Q: The target is the staphylococcal protein VraC: MRPSYNENIFKTIQFIEADVRAYCALFQQQYTGKVPVLMCAQLWPNFDLFSQFLNDKIILTETRVAKNKELIVDQSYHAHLTCISQRQIKNITKYQFCLQLTIQGEVCVEIEQTFIKEGGSGAV

The starting nanobody is: QLQLVESGGGLVQAGGSMRLSCAASGTIAGNVVGWHRQAPGKQRELVANIVFSQTDYDDSVKGRFTISRDNTKNTVYLQMNSLKVEDTAVYYCAAMEGRRVKPDYWGQGTQVTVSS

Co-folded model of the target and the binder:
């Protein structure tokens, strides 16, 4: 059964050196042994939670990124995705999701995305 | 503009294996690439995603399907083993750039038919 937007999703994520080097090459930047925070943000939308919106009209309205600690290449992190708010106004539903990457209980990166879904649920 | 072309579909007996390929017109390093499928009369559903070294699978295909990529060929593969009749569908390759929440690019699809 697929998780709903109210469920927590946990994954273990590791950023492999080859992938980070490829990311850096795409943006013509030097590889430093650290994971660029924006590379981390590109992983966010493909957690299985978002597959439920595949056939919906959705619009990303805001992305916030906070880095508290560097992410290190080849280090494993726990990724925790939660829906922190869901609010419906007429035929628009606004979602806020937060992805946290942690190691040993310490939050390294937080990514918050806000998007809206147009169109009704089955009840509207 | 990234273009995606699927190949490898066809007819196969239940229990058999098949490998799908998705060739991209440009670099897919850093892109999220996935396989989706649509059976007759059903909505399109995600089958598998790959982003960097992370893979994710629908529960119905875990242990049977493997997604992989070759960035030097800009190609993503779906190895399908232990095929079942319910795997019959049109399979689509899809890709996402940047911080999007769903795919921006879709291929035209390849038919997979599993006969009993």
């Amino acid at each position: 059964m697929r998780p709903s937007y109210n469920e927590n999703i946990f994954k273990t994520i590791q950023f492999i050196e080859a992938d980070v080097r490829a990311y850096c090459a795409l943006f013509q930047q030097q590889y430093t042994g650290k994971v660029p925070v924006l590379m981390c943000a590109q992983l966010w939308p493909n957690f299985d939670l978002f597959s439920q919106f595949l056939n919906d009209k959705i619009i990303l309205t805001e992305t916030r990124v906070a880095k508290n600690k560097e992410l290190i290449v080849d280090q494993s992190y726990h990724a925790h995705l939660t829906c922190i708010s869901q609010r419906q106004i007429k035929n628009i539903t606004k979602y806020q999701f937060c992805l946290q990457l942690t190691i040993q209980g310490e939050v390294c990166v937080e990514i918050e995305q806000t998007f809206i879904k147009e169109g009704g649920s089955g009840a509207v | 503009q990234l273009q995606l072309v699927e190949s490898g579909g066809g007819l196969v007996q239940a229990g058999g294996s098949m490998r799908l390929s998705c060739a991209a017109s440009g670099t897919i390093a850093g892109n999220v690439v996935g396989w989706h499928r649509q059976a007759p009369g059903k909505q399109r559903e995600l089958v598998a995603n790959i982003v960097f070294s992370q893979t994710d699978y629908d529960d119905s295909v875990k242990g049977r399907f493997t997604i992989s990529r070759d960035n030097t060929k800009n190609t993503v593969y779906l190895q399908m083993n232990s095929l079942k009749v319910e795997d019959t569908a049109v399979y689509y390759c899809a890709a996402m750039e940047g911080r999007r929440v769903k795919p921006d690019y879709w291929g035209q699809g390849t038919q997979v038919t599993v006969s009993s």

Where do they meet?

A: The structures and binding effects here are computed predictions, with no measurements behind them. Numbering runs sequentially along each chain, without an antibody scheme.

The site is largely helical. In the binder's CDR2, Phe52 rests against target Asp19 and Met39, Ser53 hydrogen-bonds to target Asp19, and Asp56 forms a salt bridge with target Lys11. CDR3 reaches target Pro45 and Ile58, while the framework meets target Leu54. Each mutant is built on and compared with the incumbent, the best design so far.

Q: What happens with Ser53 to His, Met96 to Thr and Arg99 to Lys?

A: The combination is predicted to be strongly deleterious. No reliable pose emerges, so the new contacts are unknown. Disturbing Ser53's bonds to target Asp19 or Met96's packing against target Pro45 could be responsible.

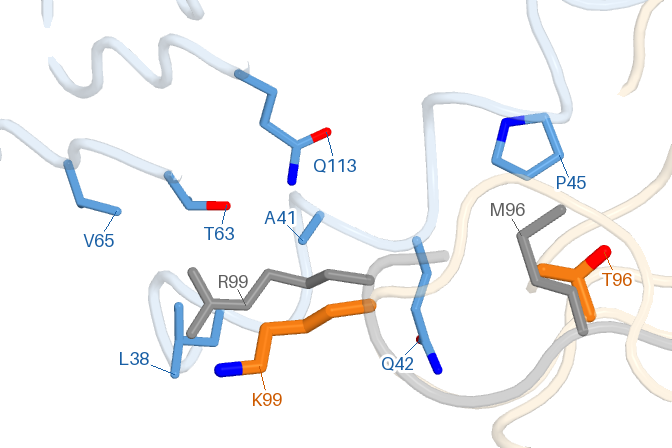
Arg99 to Lys and Met96 to Thr near target Gln42 and Pro45, with old side chains gray, new ones orange and target residues blue. Dashes in these pictures mark polar contacts in a single prediction; the text follows the consensus of the predictions, so the two can differ.

Q: And Phe52 to His, Ser53 to Asn and Pro103 to Val?

A: Again the prediction is strongly deleterious, and the placement uncertain. Both CDR2 residues that met target Asp19 change, which suggests a sensitive spot, though no swap is isolated.

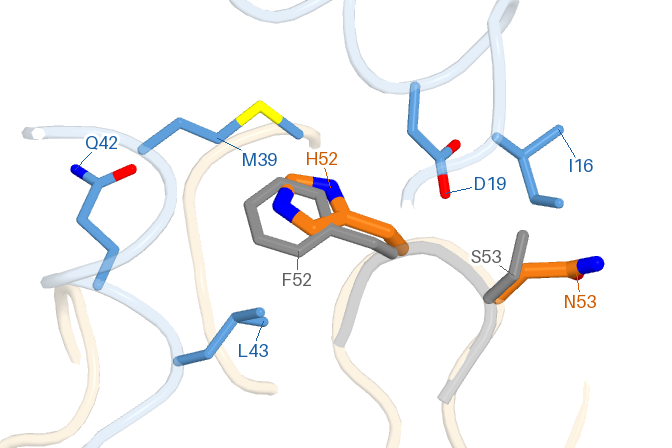
Phe52 to His and Ser53 to Asn, overlaid on the incumbent's pose by target Asp19 and Met39.

Q: What about Ala29 to Phe, Gly98 to Leu and Lys102 to Arg?

A: This mutant is predicted to be neutral, so the start remains the incumbent. Phe29 in CDR1 gains packing against target Asp19, Ala22 and Tyr23, and Leu98 in CDR3 against target Phe27 and Gln42. Arg102 loses lysine's hydrogen bond to the backbone of target Asp56. Gains and losses may cancel.

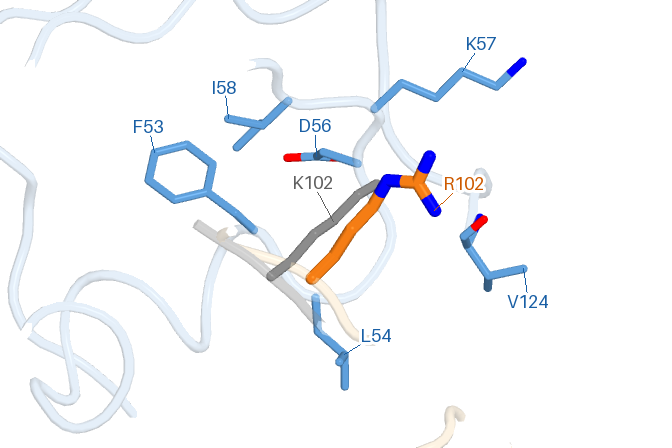
Lys102 to Arg beside target Leu54, Asp56 and Ile58.

Q: Thr27 to Pro, Phe52 to Leu and Asp58 to Ala?

A: They are predicted to be strongly deleterious, with no dependable pose. Of the original residues, only Phe52 steadily touches the target, so losing its ring is a plausible cause, although the other swaps could alter loop shape.

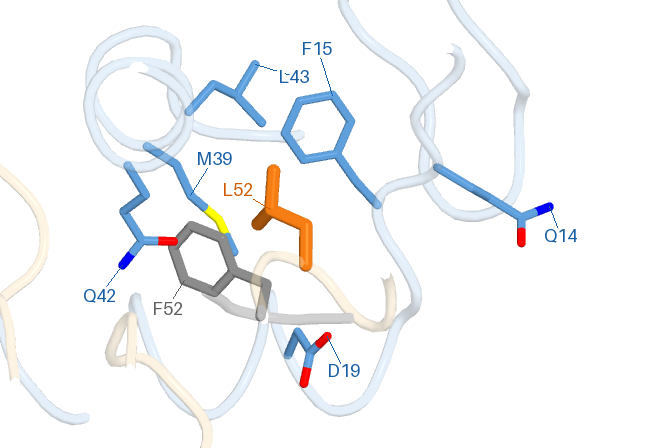
Phe52 to Leu near target Asp19 and Met39.

Q: How do Asp56 to Glu, Gly98 to Phe and Lys102 to Ile fare?

A: Together they are predicted to be strongly beneficial, and this mutant becomes the incumbent. Glu56 keeps the salt bridge to target Lys11 and adds contact with target Asn46. Where glycine only grazed target Gln42, Phe98 lies against it and target Tyr23 and Phe27. Ile102 trades the backbone hydrogen bond for packing against target Phe53 and Ile58. Nonpolar side chains probably suit these aromatic patches, but the credit belongs to the set.

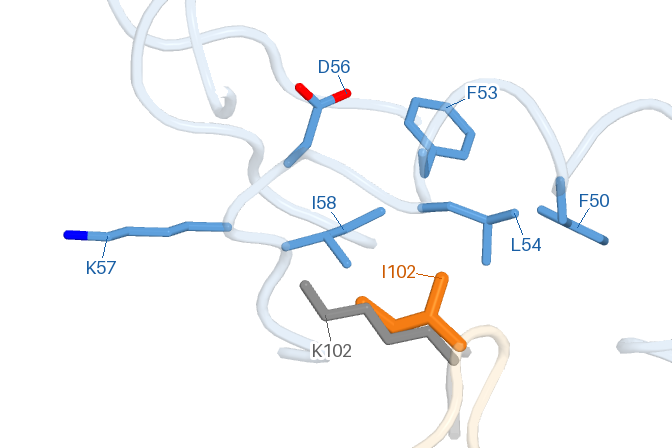
Lys102 to Ile among target Phe53, Leu54 and Ile58.

Q: What does Met96 to Tyr do alone?

A: It is predicted to be beneficial and is carried forward. Both side chains sit against target Pro45, so the contacts alone don't explain the gain. A flat aromatic ring may fit proline's ring better than flexible methionine does.

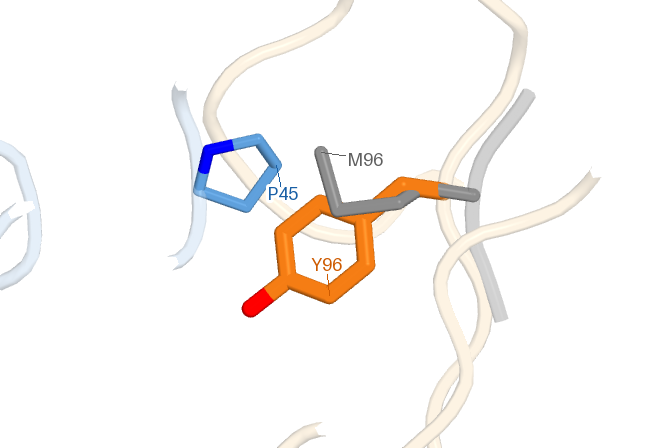
Met96 to Tyr beside target Pro45.

Q: Asn31 to Leu, Asn49 to Lys and Val101 to Leu?

A: That set is predicted to be strongly deleterious. Position 31 still only brushes the target, and Leu101 keeps valine's partners, target Trp44, Phe50 and Phe115. Lys49 now presses against target Pro45 and Asn46, bonding to the proline's backbone, while binder Glu56 loses its Asn46 contact. Crowding by lysine or the larger leucine is possible.

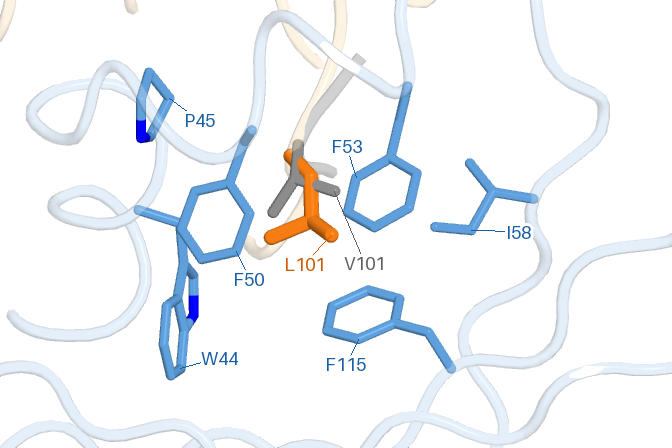
Val101 to Leu among target Trp44, Phe50 and Phe115.

Q: What of Ser53 to Thr, Tyr96 to Phe and Arg99 to Lys?

A: Conservative as they look, they are predicted to be strongly deleterious, and the binder cannot be placed reliably. In the incumbent, these positions meet target Asp19, Pro45, and Ala41 with Gln42, respectively. Every mutant replacing Ser53 has fared badly, but always alongside other swaps.

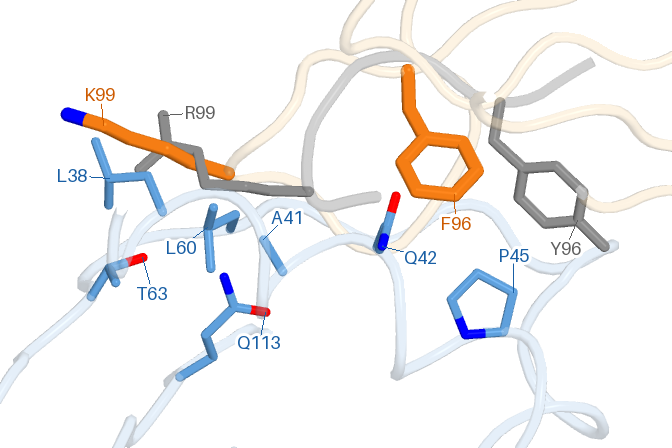
Arg99 to Lys and Tyr96 to Phe near target Ala41, Gln42 and Pro45.

Q: Glu56 to Asn, Val101 to Leu and Ile102 to Arg?

A: The predicted effect is strongly deleterious. Asn56 hydrogen-bonds to target Asn46 and Asp48 but gives up the salt bridge to target Lys11. Arg102 bonds to the backbone of target Asp56 but leaves target Phe53, which Leu101 now touches. The new bonds apparently cannot make up for what is lost.

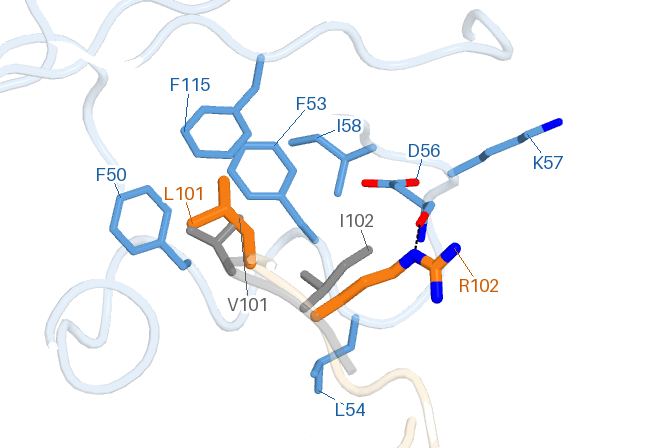
Ile102 to Arg and Val101 to Leu by target Phe50, Phe53 and Asp56.

Q: And Gly30 to His, Gln54 to Ile and Pro103 to Ile?

A: These are predicted to be strongly deleterious, leaving no trustworthy pose. In the incumbent, Gly30's backbone bonds to target Gln42, Gln54 bonds to the backbone of target Gln14, and Pro103 touches target Leu54. Isoleucine's side chain cannot hydrogen-bond, which may contribute.

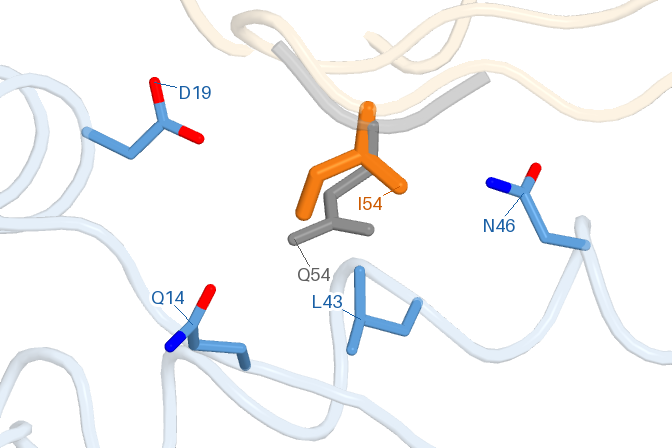
Gln54 to Ile, overlaid on the incumbent's pose near target Gln14 and Leu43.

Q: What about Gly30 to Gln by itself?

A: It is predicted to be deleterious. This CDR1 position keeps its backbone bond and gains contact with target Leu26. However, binder Phe98 loses target Phe27, and binder Arg99 loses its backbone bond to target Gln42. A side chain here may nudge CDR3 aside.

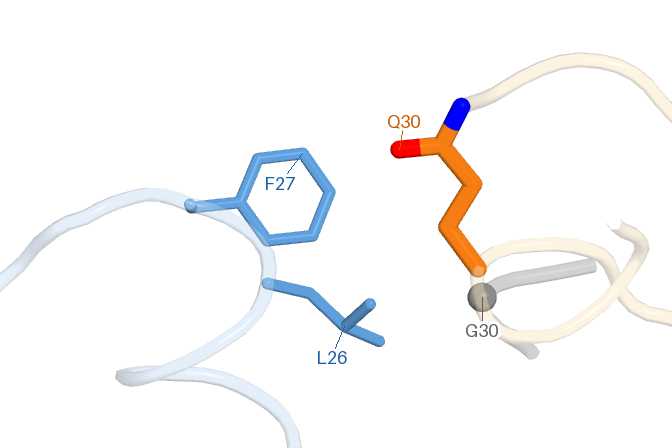
Gly30 to Gln beside target Leu26 and Phe27.

Q: And Ile102 to Pro?

A: This single swap is predicted to be strongly deleterious. Isoleucine covers target Phe53, Leu54 and Ile58, whereas proline rests against target Asp56. Binder Arg99's backbone bond also goes. Lost hydrophobic packing is the likely cost, perhaps with a change in loop shape.

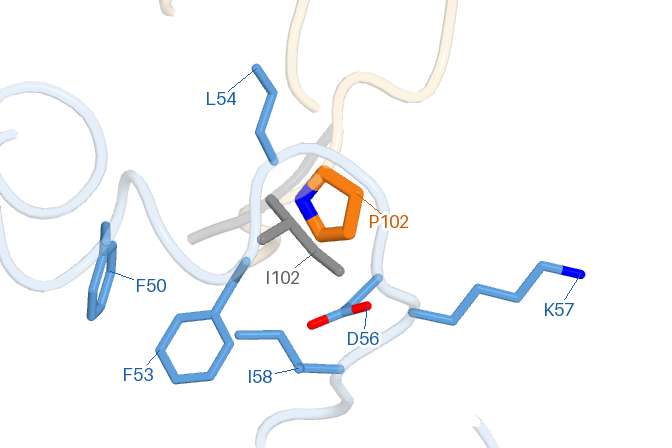
Ile102 to Pro near target Phe53, Asp56 and Ile58.

Q: Does Arg100 to Asp matter?

A: The charge reversal is predicted to be neutral, and the incumbent stays. Either residue only skims the target, which probably explains the tolerance despite some contact shifts elsewhere.

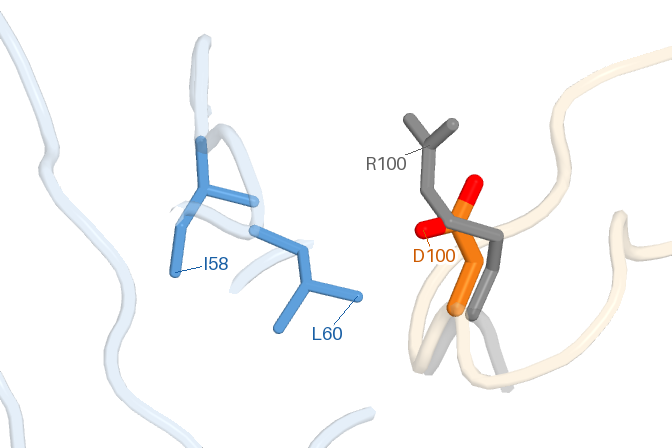
Arg100 to Asp near target Ile58 and Leu60.

Q: Glu56 to Ser, Tyr96 to Met and Pro103 to Phe?

A: The prediction is strongly deleterious. Ser56 loses the salt bridge to target Lys11, and Met96 undoes an earlier gain. Phe103 still meets target Leu54, but neighbouring Ile102 loses target Phe53. Any of these could contribute.

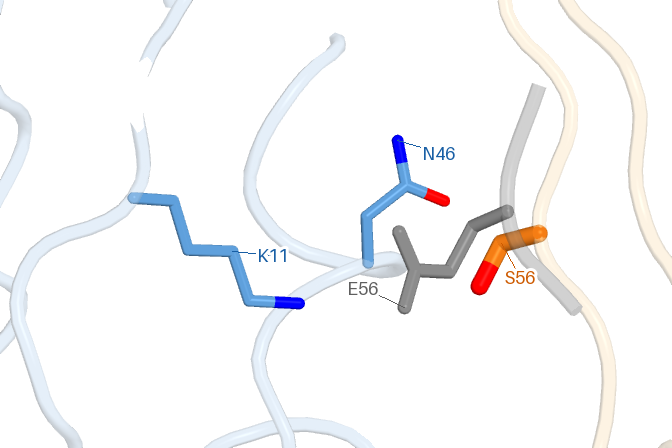
Glu56 to Ser by target Lys11 and Asn46.

Q: How about Gly30 to Arg, Arg100 to Ser and Ile102 to Glu?

A: This mutant is predicted to be strongly deleterious, and its pose is unresolved. The single swaps point toward positions 30 and 102: one gains bulk, and the other puts a charge where isoleucine met a nonpolar patch.

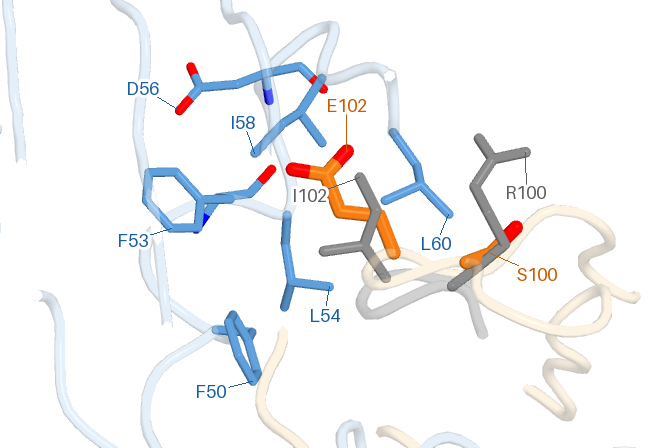
Ile102 to Glu and Arg100 to Ser, overlaid on the incumbent's pose by target Phe53, Ile58 and Leu60.

Q: Val32 to Ser, Glu56 to Asp and Arg99 to Tyr?

A: They are predicted to be beneficial and give a new incumbent. Ser32 in CDR1 still touches target Pro45, and Asp56 retains target Lys11 and Asn46. Tyr99 keeps arginine's contacts, adds packing against target Leu38 and Gln42, and hydrogen-bonds to target Tyr23. Its ring and hydroxyl may suit this partly polar surface, but binder Asn49 and Val51 also gain contacts, and no swap is isolated.

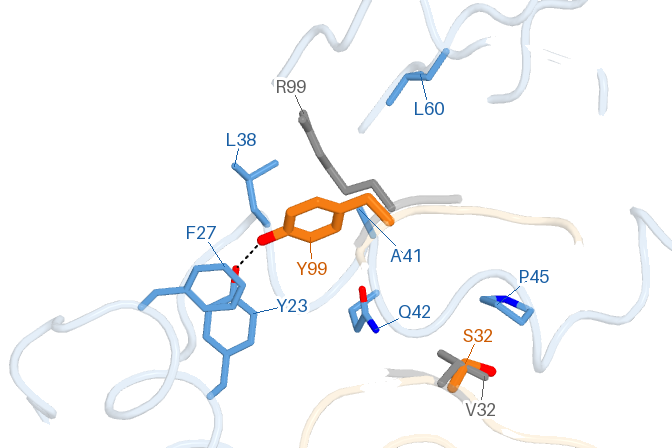
Arg99 to Tyr and Val32 to Ser near target Tyr23, Leu38 and Pro45.

Q: Which design ranks highest overall?

A: This latest incumbent does: QLQLVESGGGLVQAGGSMRLSCAASGTIAGNSVGWHRQAPGKQRELVANIVFSQTDYDDSVKGRFTISRDNTKNTVYLQMNSLKVEDTAVYYCAAYEFYRVIPDYWGQGTQVTVSS

It differs from the start by Val32 to Ser, Met96 to Tyr, Gly98 to Phe, Arg99 to Tyr and Lys102 to Ile. Together these are predicted to be strongly beneficial, and the interface is modelled with confidence.

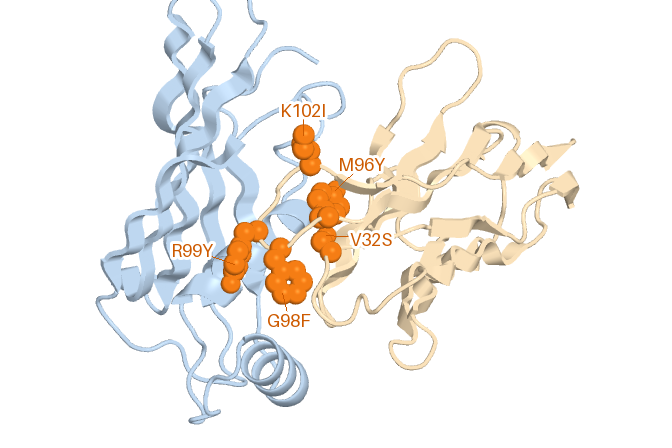
The final complex, with the target pale blue, the binder pale orange and side chains that differ from the start as orange spheres.

Q: So what does VraC want from a binder?

A: The predictions favor an aromatic, hydrophobic CDR3: Tyr96 on target Pro45, Phe98 by target Phe27, Tyr99 by target Tyr23, Val101 against target Trp44 and Phe50, and Ile102 on target Phe53 and Ile58. Single swaps support the choices at 96 and 102, while the others rest on combinations.

In CDR2, they favor keeping aromatic Phe52 and small, polar Ser53 at target Asp19, hydrogen-bonding Gln54, and an acidic residue at 56 facing target Lys11. Binder position 100 looks tolerant. They disfavor bulk at binder Gly30, proline or charge at 102, and new contacts that come at the expense of existing ones.